Reshaping a minibinder for a Novosphingobium MarR regulator

The surface this binder covers, on a MarR family transcriptional regulator from Novosphingobium, is a patch of beta strands bordered by proline-bearing loops and the start of a helix. Its prolines, a methionine and an isoleucine offer nonpolar surface, with charged side chains and exposed backbone alongside. The structures and outcomes described here all come from computed models of the complex, not from measurement.

Target sequence: MHRHRPELLPAPSRRIIMGMTKPAAITLLAWDRLLDAGARAMRAARRELKRAGLPPLEWYDILAAIDRRGPGRPRDLQAYLGIEQYNLSRLLSRMERAGLVTIMPCPGDARGQIVDLTPAGREQRAAMWPAYSTAIHHTMESRLDSDERIQLAGMLEKVA

Starting minibinder, 82 residues: MGKALSLKEIYKEVRRYGRRRERAKKAGKKLPSRKALDKAIAYARYYYKNGKPGERKELLKMIKKLPPKMRKFMLKELSRLR

Here is the predicted structure of the unmutated complex.
Amino acid sequence: MHRHRPELLPAPSRRIIMGMTKPAAITLLAWDRLLDAGARAMRAARRELKRAGLPPLEWYDILAAIDRRGPGRPRDLQAYLGIEQYNLSRLLSRMERAGLVTIMPCPGDARGQIVDLTPAGREQRAAMWPAYSTAIHHTMESRLDSDERIQLAGMLEKVA
Amino acid sequence: MGKALSLKEIYKEVRRYGRRRERAKKAGKKLPSRKALDKAIAYARYYYKNGKPGERKELLKMIKKLPPKMRKFMLKELSRLR
Repeated sequence: MHRHRPELLPAPSRRIIMGMTKPAAITLLAWDRLLDAGARAMRAARRELKRAGLPPLEWYDILAAIDRRGPGRPRDLQAYLGIEQYNLSRLLSRMERAGLVTIMPCPGDARGQIVDLTPAGREQRAAMWPAYSTAIHHTMESRLDSDERIQLAGMLEKVA
Repeated sequence: MGKALSLKEIYKEVRRYGRRRERAKKAGKKLPSRKALDKAIAYARYYYKNGKPGERKELLKMIKKLPPKMRKFMLKELSRLR
């Protein structure tokens, strides 16, 4: 919200051009709160990982994604994580040098690659979980009761 | 870049690593590098998840021929694909 206007914004009129209508004021508020809460959650996770001397949050996300999805193509992982190709390629290279993932030619596709989690990478993700879970506790469990967390998860699933 | 490992090459690498590891342990030396083993494990997991039915069946047959410690290890790695 970047306007000074009165405490409440008027509801948009319903017209034939509604495909371009402005979102309702309450929708804009929810949108802003979602983005802010997400950013704060990520900062909390980064802080806890740094305090524990553990790898960056991006490594955790990549390890977790590969653990869930199994061996697969980097471009499918890129799409799943929603990050830029150059950034993913650079991160995977560093993680392979650390022994946490392995990148290899794709069977049946001489130009393609697949990536998988190594056993060391699985152990690294598990070792990062206590710090990551501390951030979850501080941002969610300490602030919301269990009914509120259930409701939040349900609402977020609808917009995912 | 190289070529993808065949099922036979996966078996050979896992068995080779097992022998080298046991020799290093007996001699009190550093364990061998995991690099080639980890690639073989990744290919095994890939064929198990994405391979043709005959490939999956042959992979499991080859794993059963491994020495007990390496067989148990490989079966555990495949079981994690859920």

The binder lays its second helix across the strands, while its fourth helix reaches target Arg122 and its N-terminal loop rests against target Pro105 and Pro107. Each design is built on, and compared with, the best so far, the parent sequence.

The first design changes arginine 80 to lysine and leucine 81 to tyrosine. Binder Arg80, in the fourth helix, lies against target Arg122 despite their like charges, and Leu81 grazes target Gly70 and Pro71. The pair ranks far lower. Lys80 holds no steady contact, Tyr81 only brushes target Ile66, and binder Arg45 leaves target Pro71. Either replacement could be responsible.

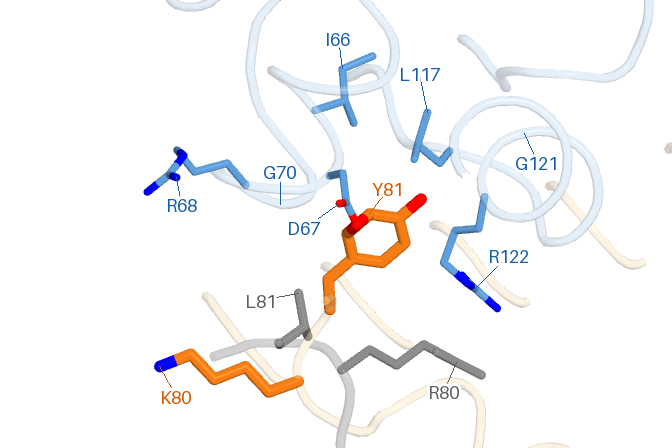
Arginine 80 to lysine and leucine 81 to tyrosine, with old side chains gray, new ones orange, and target residues including Ile66, Gly70 and Arg122 blue. Dashes in these pictures mark polar contacts in a single prediction; the text counts only contacts that most of the models share.

Changing leucine 81 to phenylalanine alters only the loop residue that skims target Gly70 and Pro71. This is computed to be unfavorable. The ring settles on target Pro71 and binder Lys49 gains a hydrogen bond to that proline's backbone, so the contacts do not explain the loss.

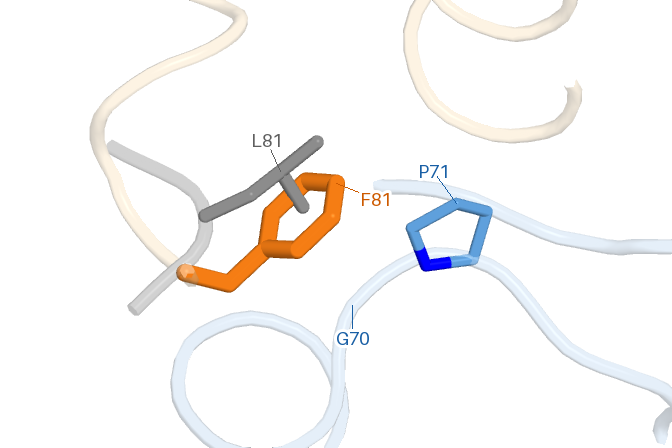
Leucine 81 to phenylalanine, beside target Gly70 and Pro71.

Next come aspartate 38 to arginine and glutamate 77 to leucine. Binder Asp38 rests on target Thr118, and Glu77 forms a salt bridge with target Arg122. Together they are expected to reduce affinity sharply. Arg38 still meets the threonine, but Leu77 makes no lasting contact. The lost salt bridge is a plausible cause, though this design cannot separate the two replacements.

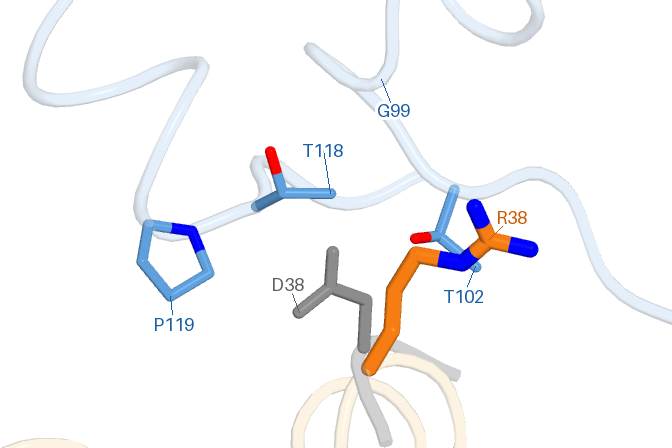
Aspartate 38 to arginine, near target Thr102, Thr118 and Pro119.

Alanine 42 to tyrosine enlarges a second-helix residue sitting on target Met104 and Asp116. The ranking hardly moves, and the parent sequence stays. Tyr42 additionally reaches target Thr102 and Thr118, but other interactions disappear, including the Glu77 salt bridge and binder Lys49's hydrogen bond to target Arg69. Gains and losses may cancel.

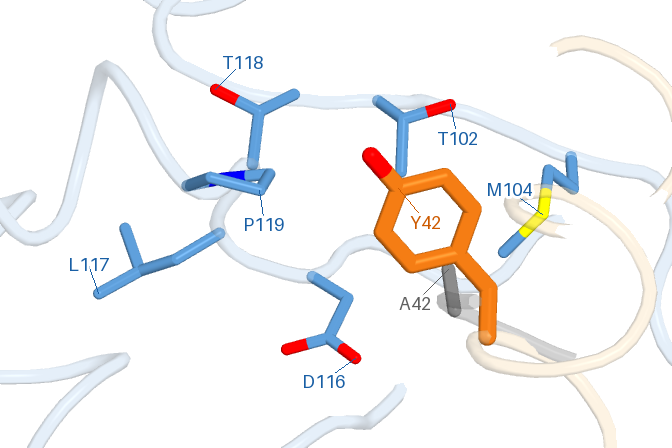
Alanine 42 to tyrosine, among target Thr102, Met104, Asp116 and Thr118.

Glutamate 77 to valine changes only the binder's salt-bridge partner for target Arg122. By the model, this design is less likely to bind. Val77 finds no steady partner and no other contacts change, which suggests that the charge pair itself is valuable.

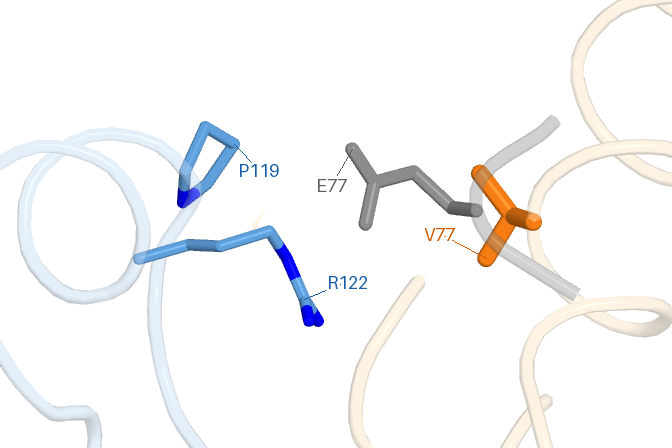
Glutamate 77 to valine, with target Pro119 and Arg122.

In the second helix, asparagine 50 to tyrosine replaces a residue that only just reaches target Pro71. The replacement is predicted to stabilize the complex and joins the parent sequence. Tyr50 hydrogen bonds to the proline's backbone, probably because its long, rigid side chain delivers a hydroxyl where asparagine reaches less readily.

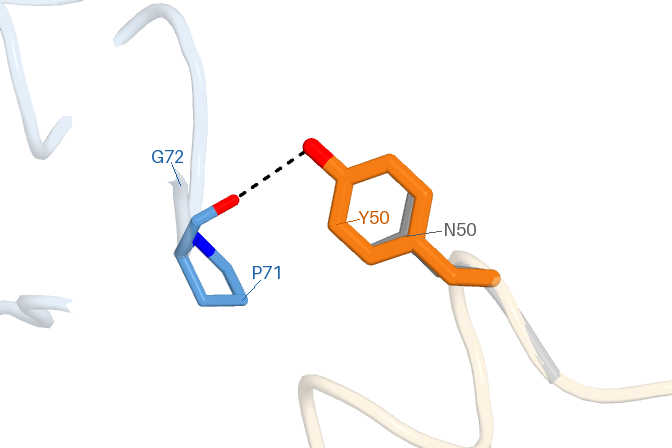
Asparagine 50 to tyrosine, beside target Pro71 and Gly72.

Lysine 39 to arginine keeps the charge at a position lightly touching target Thr102 and Met104. Predicted affinity is essentially unchanged, so the replacement is not kept. Arg39 lies against target Met104 and hydrogen bonds to the backbone of target Ile103, a reminder that added contacts need not raise a design's rank.

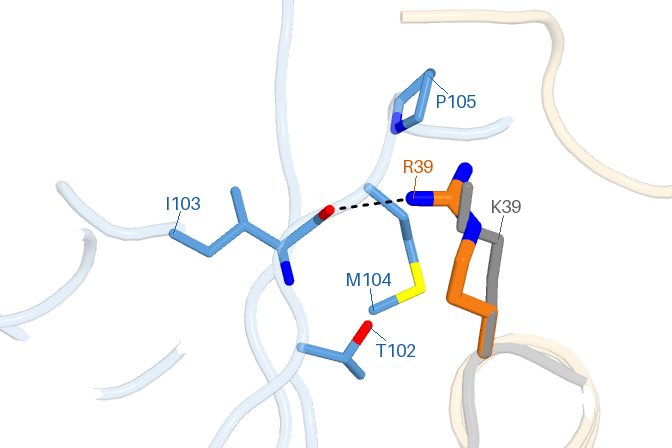
Lysine 39 to arginine, along target Thr102, Ile103, Met104 and Pro105.

Tyrosine 46 to isoleucine exchanges a ring that contacts target Pro71, Pro107 and Ile114 for a branched aliphatic group. The design ranks far lower. The model cannot place the binder with confidence, so no new contacts can be read. The ring's reach across two target loops and a strand may be what seats the helix.

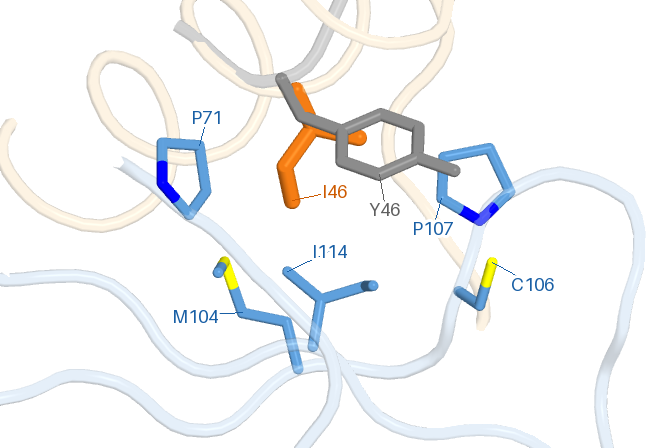
Tyrosine 46 to isoleucine, with target Pro71, Pro107 and Ile114.

With tyrosine 50 to tryptophan, the side chain bonded to the backbone of target Pro71 grows larger. This is expected to reduce affinity. Trp50 also hydrogen bonds to that backbone, so the bond alone cannot account for the preference; tyrosine's shape or bonding geometry may suit the loop better.

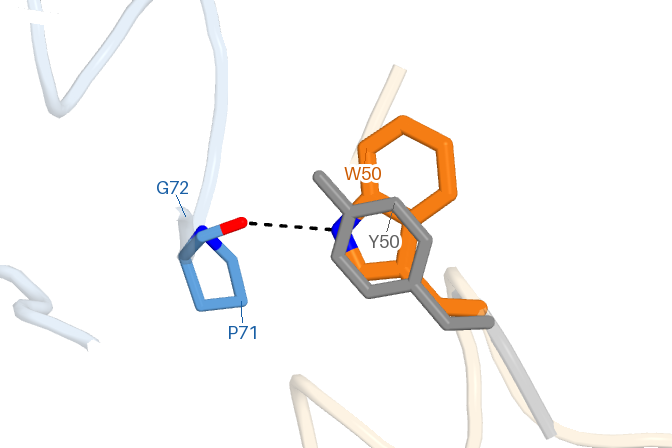
Tyrosine 50 to tryptophan, beside target Pro71 and Gly72.

Tyrosine 43 to methionine alters a residue that covers target Met104, Pro107 and Ile114 and hydrogen bonds to the backbone of target Pro105. The change is computed to be about neutral and is not carried forward. Met43 retains only the Met104 and Pro107 contacts, but binder Lys39 gains a salt bridge to target Glu96 and a hydrogen bond to the target's Ile103 backbone, which may compensate.

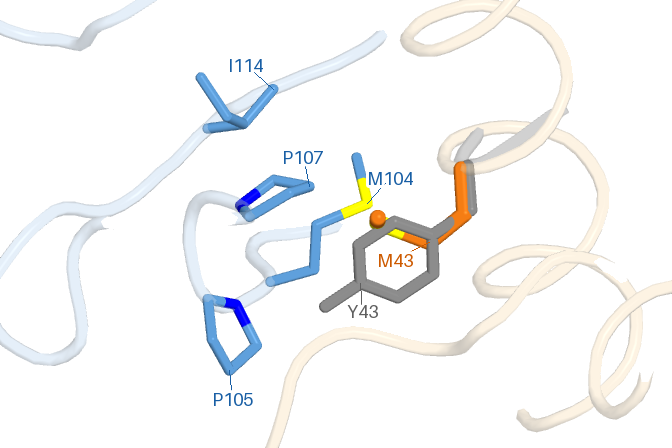
Tyrosine 43 to methionine, over target Met104, Pro105, Pro107 and Ile114.

In the N-terminal loop, lysine 3 to arginine changes a residue that grazes target Pro105. It ranks level with the parent sequence, which is retained. Arg3 makes the same glancing contact, as might be expected of a conservative swap at the rim.

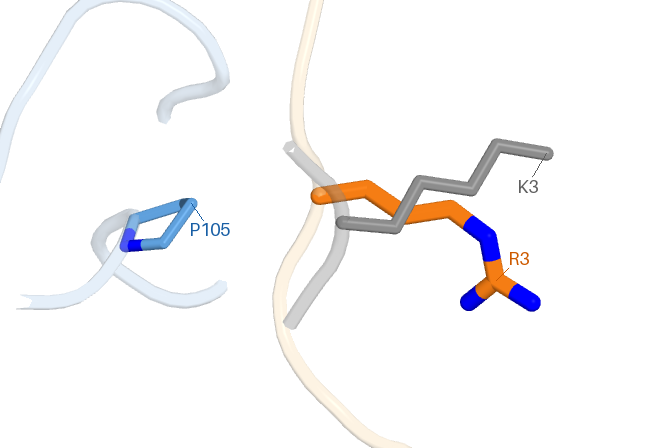
Lysine 3 to arginine, near target Pro105.

Arginine 80 to tyrosine replaces the positive side chain lying against target Arg122. This is expected to enhance affinity, and the design becomes the parent sequence. Tyr80 keeps the contact, and binder Glu77 now also touches target Pro119. A neutral ring probably offers the target arginine a flat surface without charge repulsion.

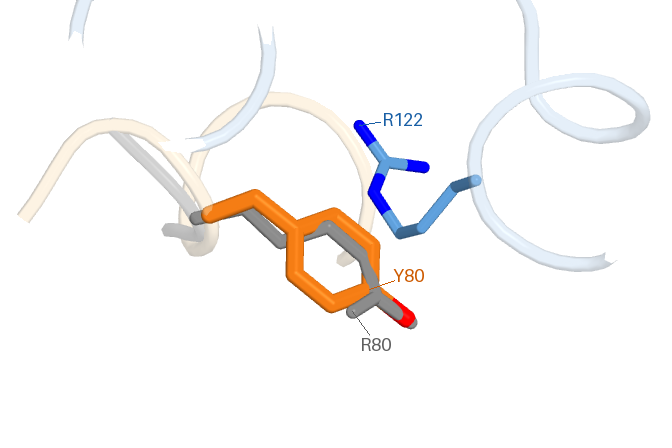
Arginine 80 to tyrosine, beside target Arg122.

Another design combines lysine 49 to tryptophan with glutamate 77 to valine. Binder Lys49 hydrogen bonds to the backbone of target Arg69, while Glu77 engages target Pro119 and Arg122. The combination is predicted to destabilize the complex greatly. Trp49 spreads over target Arg69, Gly70 and Pro71, but both the hydrogen bond and the salt bridge are gone. Val77 is unfavorable alone in an earlier design and likely contributes; the tryptophan's share is unknown.

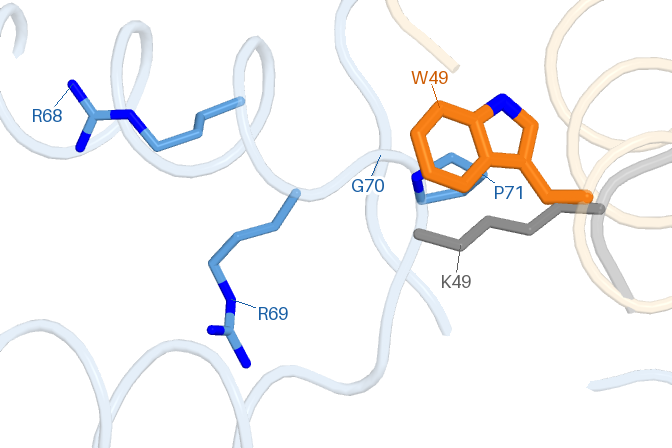
Lysine 49 to tryptophan, along target Arg69, Gly70 and Pro71.

Tyrosine 80 to aspartate puts a negative charge where the ring meets target Arg122. The model finds this design much less likely to bind. Rather than pairing with the arginine, Asp80 sits near target Asp67, apparently trading a useful contact for repulsion.

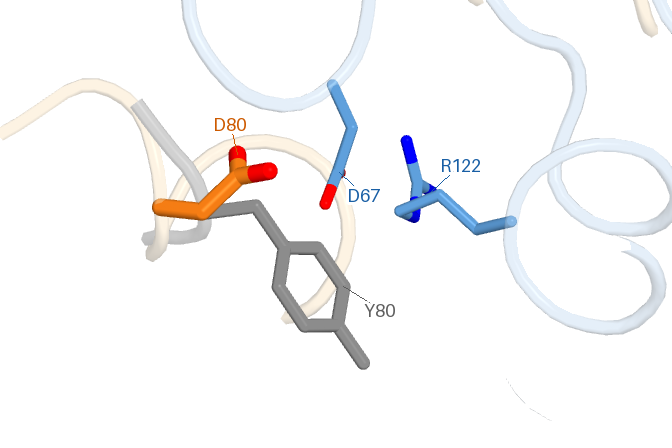
Tyrosine 80 to aspartate, with target Asp67 and Arg122.

Lysine 39 to arginine now comes with methionine 62 to leucine. Binder Lys39 brushes target Glu96 and Thr102 through Met104, whereas Met62, in the binder's third helix, has no steady target contact. The design ranks higher, and both replacements enter the parent sequence. Arg39 rests on target Met104, and Leu62 stays off the interface. Because Arg39 alone is neutral on an earlier parent and Leu62 is never tested alone, neither can take the credit, and the contacts leave the gain unexplained.

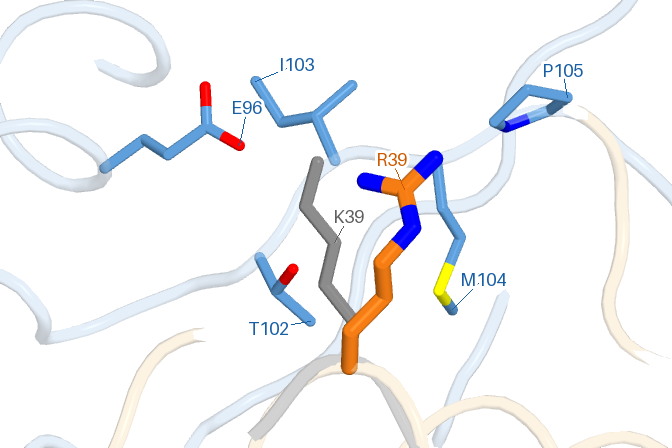
Lysine 39 to arginine, near target Glu96, Thr102, Ile103 and Met104.

Glutamate 77 to aspartate shortens the acid paired with target Arg122 by one carbon. It is computed to be strongly unfavorable. Asp77 keeps the salt bridge and binder Tyr50 adds contact with target Pro71, so the contacts offer no clear cause. The shorter side chain may impose poorer geometry on the charge pair.

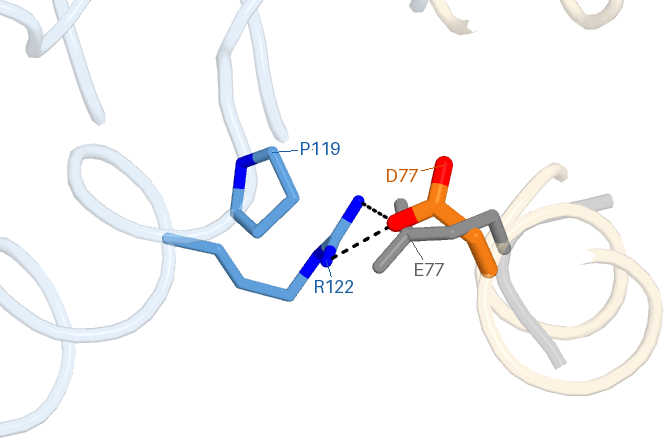
Glutamate 77 to aspartate, with target Pro119 and Arg122.

The best design overall carries lysine 39 to arginine, asparagine 50 to tyrosine, methionine 62 to leucine and arginine 80 to tyrosine. It ranks far higher than the start, with a confidently predicted interface.

Its sequence: MGKALSLKEIYKEVRRYGRRRERAKKAGKKLPSRKALDRAIAYARYYYKYGKPGERKELLKLIKKLPPKMRKFMLKELSYLR

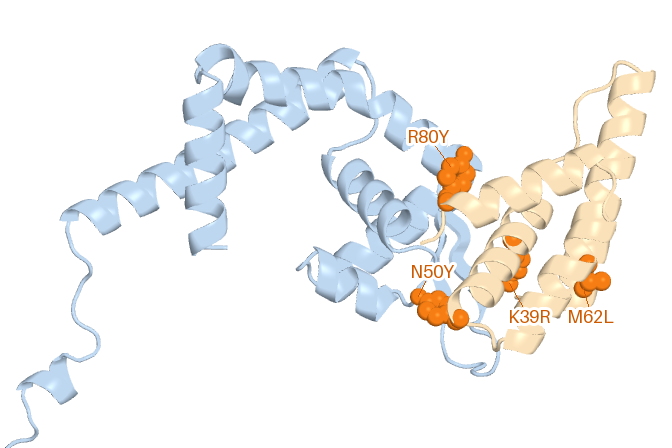
The whole final complex, with the target pale blue, the binder pale orange, and side chains that differ from the start as orange spheres.

Against this target, the predictions favor a helix laid across the strands with tyrosines reaching the proline loops. Binder Tyr46, on target Pro107 and Ile114, appears central and does not tolerate isoleucine. Position 50 prefers tyrosine to asparagine or tryptophan at the backbone of target Pro71. Near target Met104 there is more latitude: binder position 42 accepts tyrosine, 43 accepts methionine, and Arg39 is favored in company with Leu62. The best design also retains binder Arg45's salt bridge to target Asp116 and binder Lys49's bond to the backbone of target Arg69, though neither is tested in isolation.

At target Arg122, the predictions favor a glutamate at binder position 77 and a neutral aromatic ring at 80. They argue against shortening or neutralizing that acid, against charge of either sign at 80, and against an aromatic ring in place of Leu81.